Side-chain replacements in a nanobody designed against the twitching motility protein PilT

The starting design is a 125-residue nanobody (VHH), modelled with all three of its CDR loops against a largely helical surface of the bacterial protein PilT.

Target sequence: MILADSSIWIDFFKDTNNEKVDALVEYLSRERVISADLVVTEVLQGFRKDSDFLTAVDIFNSIPCHSVLGKEIALKSAENFRSLRKKGITIRKTADMILPTYCIENNIPLLQNDRDFEMIASELDLILL

Starting nanobody sequence: QVQLVETGGGLVQTGGSLRLSCKASGRSYFIIFMGWFRQAPGKERDFVAKIRNGDGITTYADSVKGRFTISRDNASNMVYLLMNNLKPEDTAVYYCAAKVITFSSSRRRVISDYWGQGTQVTVSS

Residues are numbered sequentially along each chain, without an antibody numbering scheme. In CDR1, Phe30 rests against target Glu31, Ser62 and Ile63, and Ile32 against target Asp58 and Ile59. Arg52 of CDR2 and Lys99 of CDR3 form salt bridges with target Asp58. Further along CDR3, Ile101 meets target Ile59, Phe103 meets target Val25, and Arg109 reaches the target's Phe12 to Asn17 stretch.

All structures and effects on binding are computational judgments drawn from predicted interfaces, and none is measured. Each variant is compared with the parent sequence, meaning the best design up to that point, and every replacement is in the nanobody.

Asn53→Ser, in CDR2, is predicted to diminish binding. The asparagine only grazes target Glu31, Asn61 and Ser62, and the shorter serine keeps the last two while falling away from Glu31. So small a change in contacts does not clearly explain the result. The parent sequence is kept.

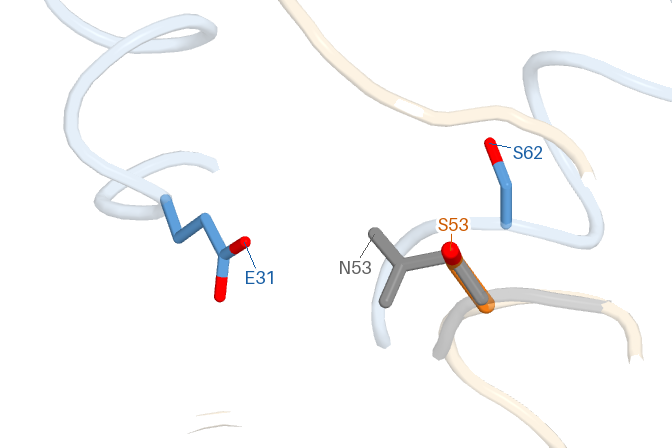
Asn53→Ser near target Glu31 and Ser62, with the old side chain in gray, the new one in orange and target residues in blue. Only one of the repeated predictions is pictured each time, with dashes for its possible hydrogen bonds; the text goes by what most predictions agree on, which may be fewer bonds.

Ile101→Phe, in CDR3, is also predicted to diminish binding. The isoleucine lies against target Ile59, and the phenylalanine preserves that contact while reaching target Phe12. Added hydrophobic contact is therefore no guarantee of improvement, perhaps because a rigid ring fits this space less comfortably. Ile101 stays.

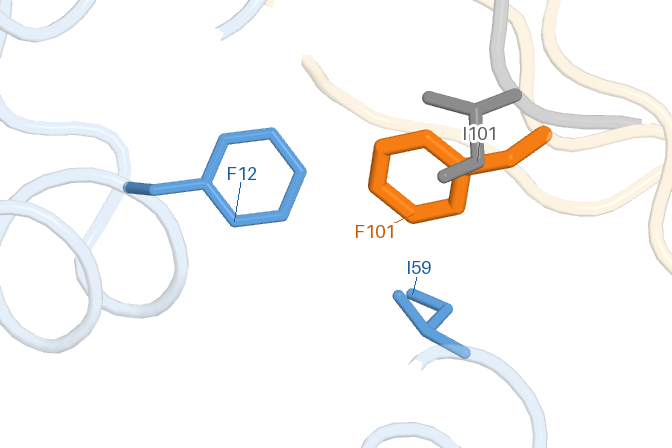
Ile101→Phe with target Phe12 and Ile59.

With Asn53→Leu, the prediction is sharply diminished binding. The asparagine's light contacts with target Glu31, Asn61 and Ser62 give way to a model in which the nanobody cannot be placed reliably. Leucine is similar in size but nonpolar, which may suit these polar neighbours poorly, though the model cannot confirm this. The variant is dropped.

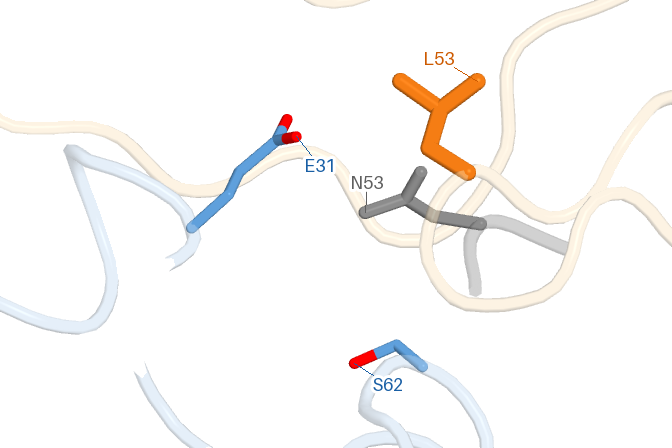
Asn53→Leu near target Glu31 and Ser62.

Arg52→Tyr, in CDR2, is predicted to boost binding. The arginine's salt bridge to target Asp58 becomes a hydrogen bond, and the ring lies along target Asp58, Asn61 and Ser62. Nanobody Ile32 and Asn53 also settle against target Ser62, and nanobody Asp55 against target Pro64. Tyrosine plausibly offers the helix a broad face while still satisfying the carboxylate, which keeps nanobody Lys99 as a charged partner. This variant becomes the parent sequence.

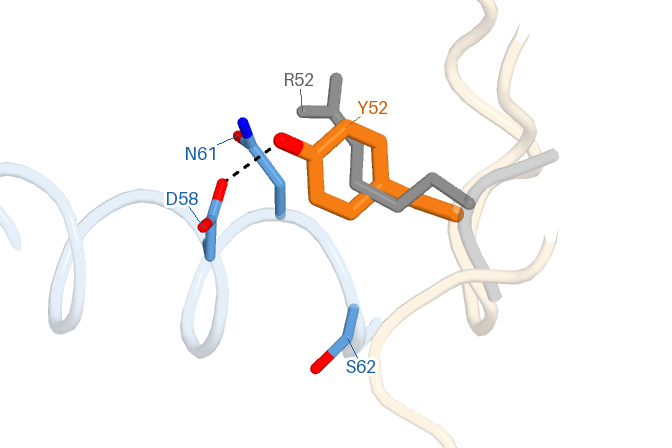
Arg52→Tyr with target Asp58, Asn61 and Ser62.

Gly54→Glu, also in CDR2, is predicted to diminish binding severely. The glycine makes a backbone-to-backbone hydrogen bond with target Ser62, whereas the variant has no dependable bound arrangement. Such a close main-chain approach probably leaves little room for a side chain, and nearby target Glu31 could repel an acidic one. Gly54 is retained.

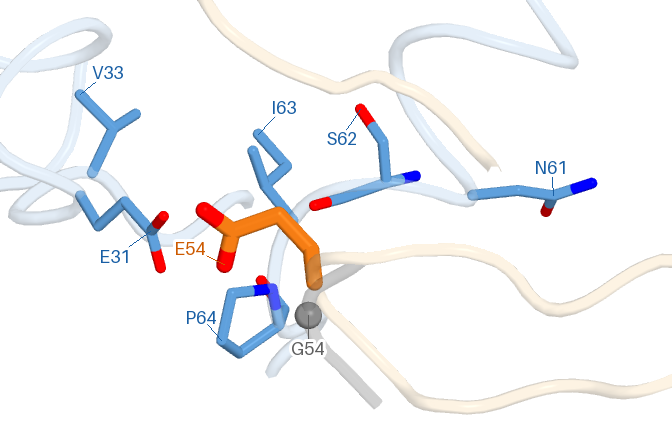
Gly54→Glu laid onto the parent's pose, with target Glu31, Val33 and Asn61 to Pro64.

Arg109→Ser, in CDR3, is predicted to leave binding essentially unchanged. The arginine forms a salt bridge with target Asp15 and hydrogen bonds to the backbone of target Phe12 and Thr16, while serine merely brushes Phe12. Nanobody Arg108 takes over the bridge to Asp15, which may be why the loss is tolerated. The parent sequence stands.

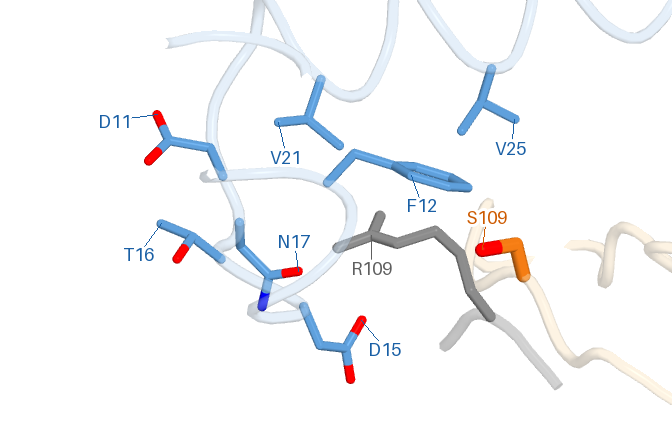
Arg109→Ser with target Phe12, Asp15, Thr16 and Asn17.

Together, Asn53→Tyr and Ile101→Thr are predicted to diminish binding. Position 53 goes from firm to marginal contact with target Ser62, and the smaller, more polar threonine loosens the contact with target Ile59. Nanobody Phe103 gains target Phe12 and Leu28, but nanobody Phe30, Ile32 and Tyr52 lose target Ile63, Ile59 and Ser62, respectively. The cost cannot be assigned to either replacement, and neither is kept.

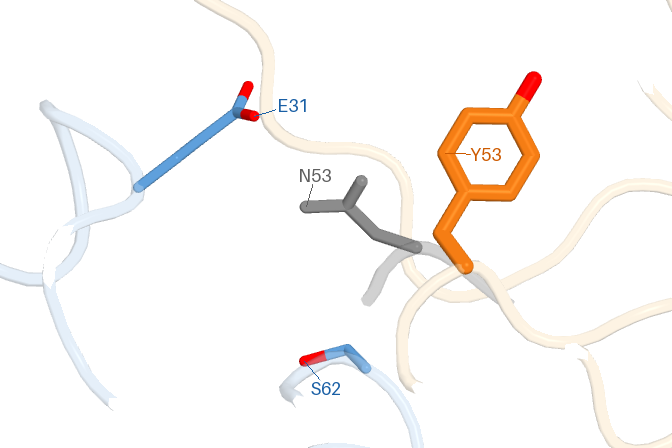
Asn53→Tyr with target Glu31 and Ser62.

For Ser106→Gly, in CDR3, no appreciable change in binding is predicted. Neither residue has a lasting contact with the target, so removing the side chain takes nothing obvious from the interface. The parent sequence keeps its serine.

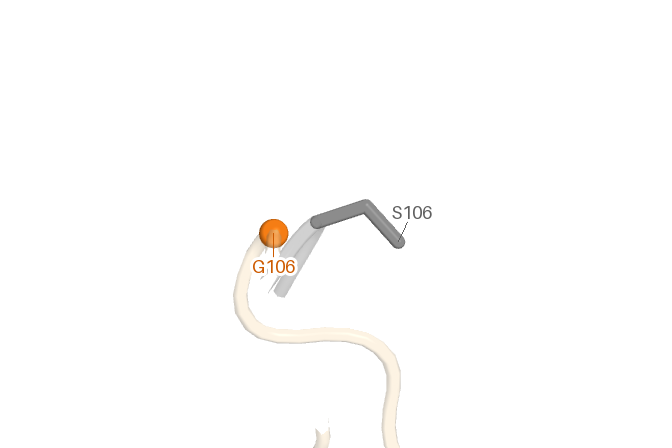
Ser106→Gly, with no target residue close enough to be drawn.

The combination of Ile32→Glu in CDR1 and Arg107→Asn in CDR3 is predicted to diminish binding greatly. The isoleucine covers target Asp58, Ile59 and Ser62, whereas glutamate loses Ile59 and brings a negative charge close to Asp58. At position 107, a salt bridge with target Asp22 becomes a hydrogen bond, with added contact to target Val25. Charge repulsion is a likely contributor, but the effects are not separated. Both replacements are discarded.

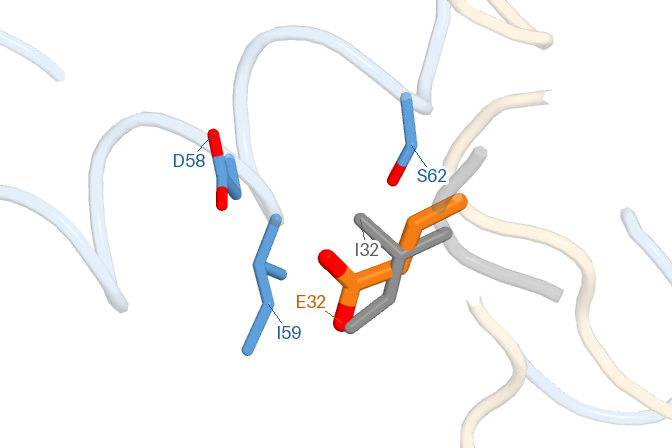
Ile32→Glu with target Asp58, Ile59 and Ser62.

A large drop in binding is likewise predicted for Ile32→Asn with Lys50→Tyr, the latter in CDR2. In the parent sequence the isoleucine sits against target Asp58, Ile59 and Ser62, and the lysine lightly contacts Asp58. The variant yields no trustworthy complex. Losing a hydrophobic side chain, removing a positive charge or adding a bulky ring could each be responsible, and the pair is not carried forward.

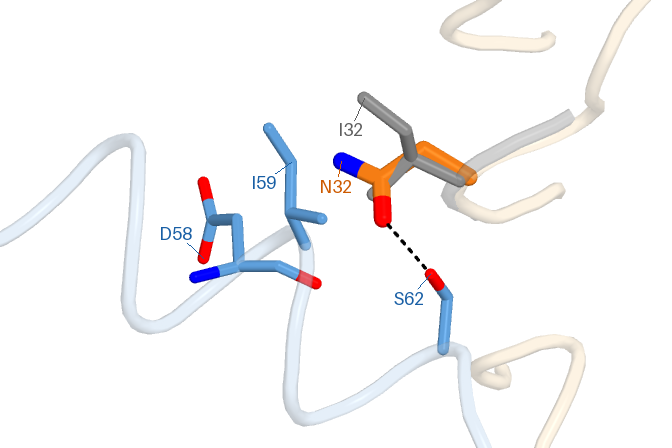
Ile32→Asn with target Asp58, Ile59 and Ser62.

Lys99→Arg with Arg109→Tyr, both in CDR3, is predicted to boost binding. Position 99 keeps its salt bridge to target Asp58, now through a guanidinium group, which can pair well with a carboxylate. Tyr109 gives up the arginine's polar contacts but still leans on target Phe12, and nanobody Arg108 again picks up target Asp15. Better charge pairing or aromatic contact could underlie the gain, and neither replacement can be credited alone. Both enter the parent sequence.

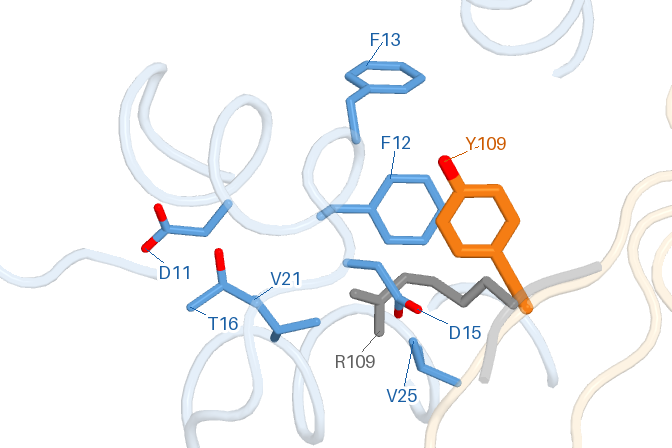
Arg109→Tyr with target Phe12, Phe13, Asp15 and Thr16.

Pairing Ile57→Phe in CDR2 with Arg99→Gln is predicted to diminish binding markedly. Despite its size, phenylalanine makes less contact with target Asn61 than isoleucine does, and neutral glutamine only skims target Asp58. The lost salt bridge is a plausible cause, although a poorly accommodated ring may contribute. The parent sequence is unchanged.

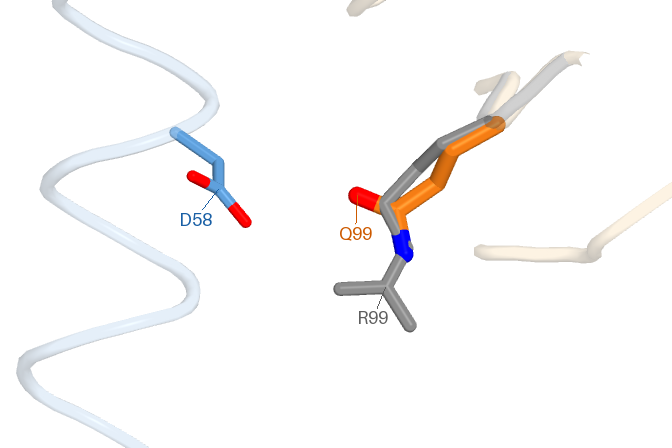
Arg99→Gln with target Asp58.

Asn53→Arg is predicted to have little effect on binding. The asparagine's contact with target Ser62 is exchanged for a salt bridge with target Glu31. Elsewhere, nanobody Gly54 gains a backbone hydrogen bond to target Asn61, and nanobody Tyr109 meets target Ile59. These additions bring no evident benefit, possibly because ordering a long, flexible side chain has its own cost. Asn53 remains.

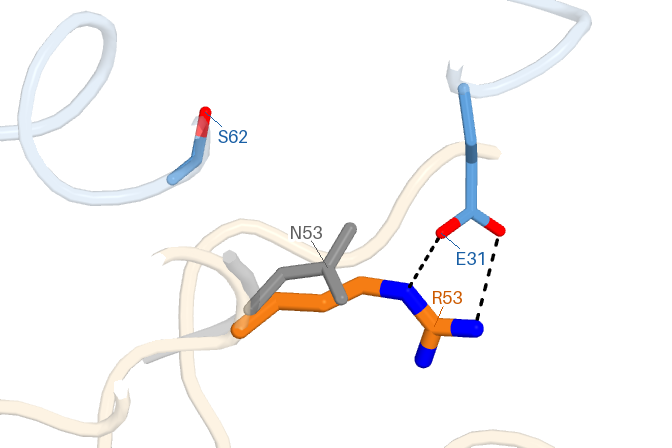
Asn53→Arg with target Glu31 and Ser62.

Predicted binding holds roughly level with Phe30→Met in CDR1 and Ile111→Val in CDR3. Methionine contacts target Leu28 in place of the ring's Glu31, Ser62 and Ile63, while the shorter valine slackens the contact with target Ile59. Nanobody Phe103 gains target Leu28 and nanobody Arg107 gains target Asn17, so losses and gains may offset one another. Neither replacement is adopted.

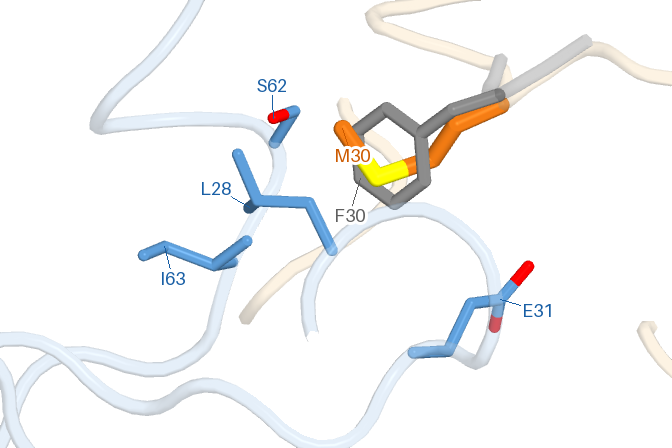
Phe30→Met with target Leu28, Glu31, Ser62 and Ile63.

Asp55→Glu, in CDR2, is predicted to boost binding. Both acids rest against target Pro64, and glutamate actually loses the hydrogen bond to the backbone of target Cys65, so local contacts do not explain the gain. Elsewhere, nanobody Lys50 forms a salt bridge with target Asp58, and nanobody Tyr29 and Tyr109 reach target Val25 and Val21, respectively. Nanobody Phe30, Ile101 and Phe103 release target Glu31, Ile59 and Val25. The longer side chain may allow a more favorable seating overall. This variant is the new parent sequence.

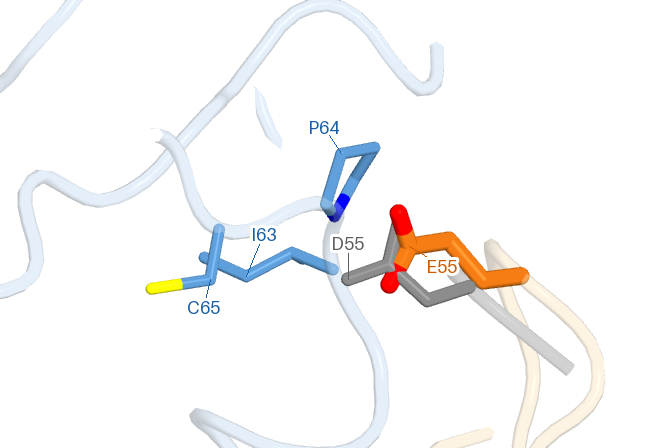
Asp55→Glu with target Ile63, Pro64 and Cys65.

Ile57→Val is predicted to leave binding about where it was. Valine, smaller by a methylene group, makes only glancing contact with target Asn61, against which the isoleucine sits. Close contact here thus appears to contribute little. The parent sequence keeps Ile57.

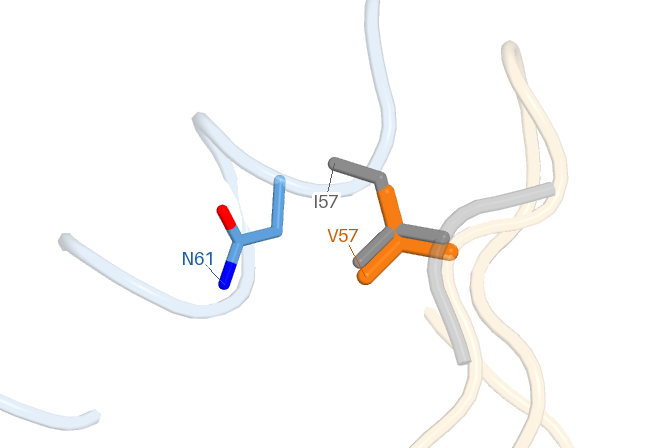
Ile57→Val with target Asn61.

Asn53→Arg, now made alongside Glu55, is predicted to diminish binding. Where asparagine lightly touches target Glu31 and Asn61 to Ile63, arginine again bridges to Glu31 and also presses against Ser62. However, nanobody Tyr29 loses target Val25, and nanobody Tyr109 loses target Val21 and its hydrogen bond to target Asp22. Several contacts from before Asp55→Glu return, suggesting that arginine undoes the newer seating. A replacement that is neutral in one parent can thus be costly in another, and it is not kept.

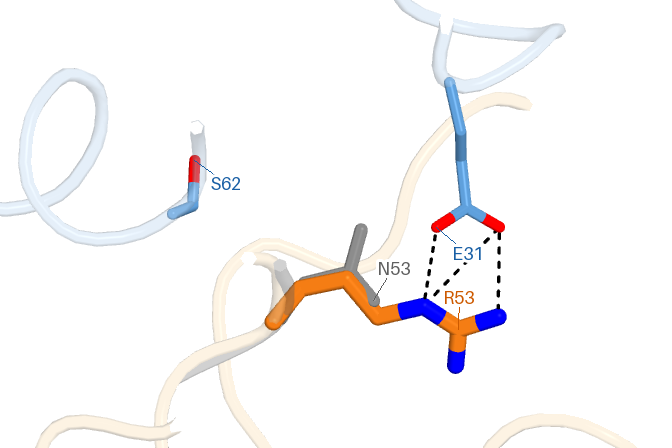
Asn53→Arg in the Glu55 parent, with target Glu31 and Ser62.

The best design overall carries Arg52→Tyr, Asp55→Glu, Lys99→Arg and Arg109→Tyr. Its interface is modelled with confidence, and it is predicted to bind far better than the starting design.

Final nanobody sequence: QVQLVETGGGLVQTGGSLRLSCKASGRSYFIIFMGWFRQAPGKERDFVAKIYNGEGITTYADSVKGRFTISRDNASNMVYLLMNNLKPEDTAVYYCAARVITFSSSRRYVISDYWGQGTQVTVSS

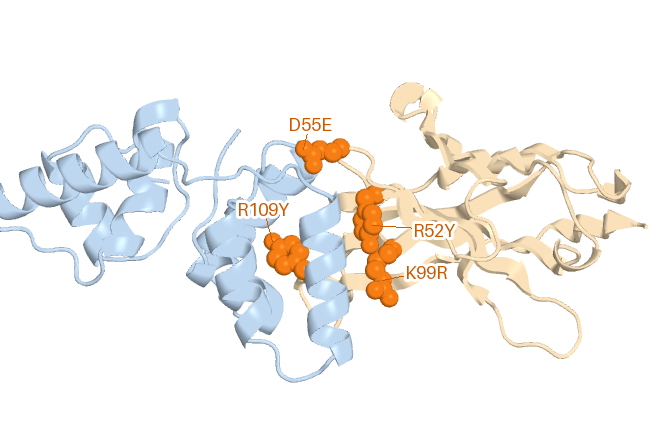
The final complex, with the target in pale blue, the nanobody in pale orange and side chains that differ from the start as orange spheres.

The predictions favor a binder centred on the target helix bearing Asp58, Ile59, Asn61 and Ser62. Target Asp58 is best served by positive side chains at nanobody positions 50 and 99 and a hydrogen-bonding tyrosine at 52, while hydrophobic Ile32 and Ile111 cover target Ile59. Where that helix ends, the models prefer glycine at nanobody position 54 for the backbone approach to target Ser62, asparagine at 53, and glutamate at 55 beside target Pro64. On the neighbouring patch, target Phe12, Val21, Val25 and Leu28 take aliphatic or aromatic partners, here Ile101, Tyr109, Tyr29 and Phe30, and nanobody Arg107 and Arg108 pair with target Asp15 and Asp22.

The predictions argue against glutamate at nanobody position 54, serine or leucine at 53, and phenylalanine at 101. With less certainty, since the evidence comes from paired replacements, they also disfavor a polar or acidic residue at 32 and loss of the positive charge at 50 or 99. Positions 57 and 106 tolerate a smaller residue, and an added salt bridge to target Glu31 brings no predicted gain.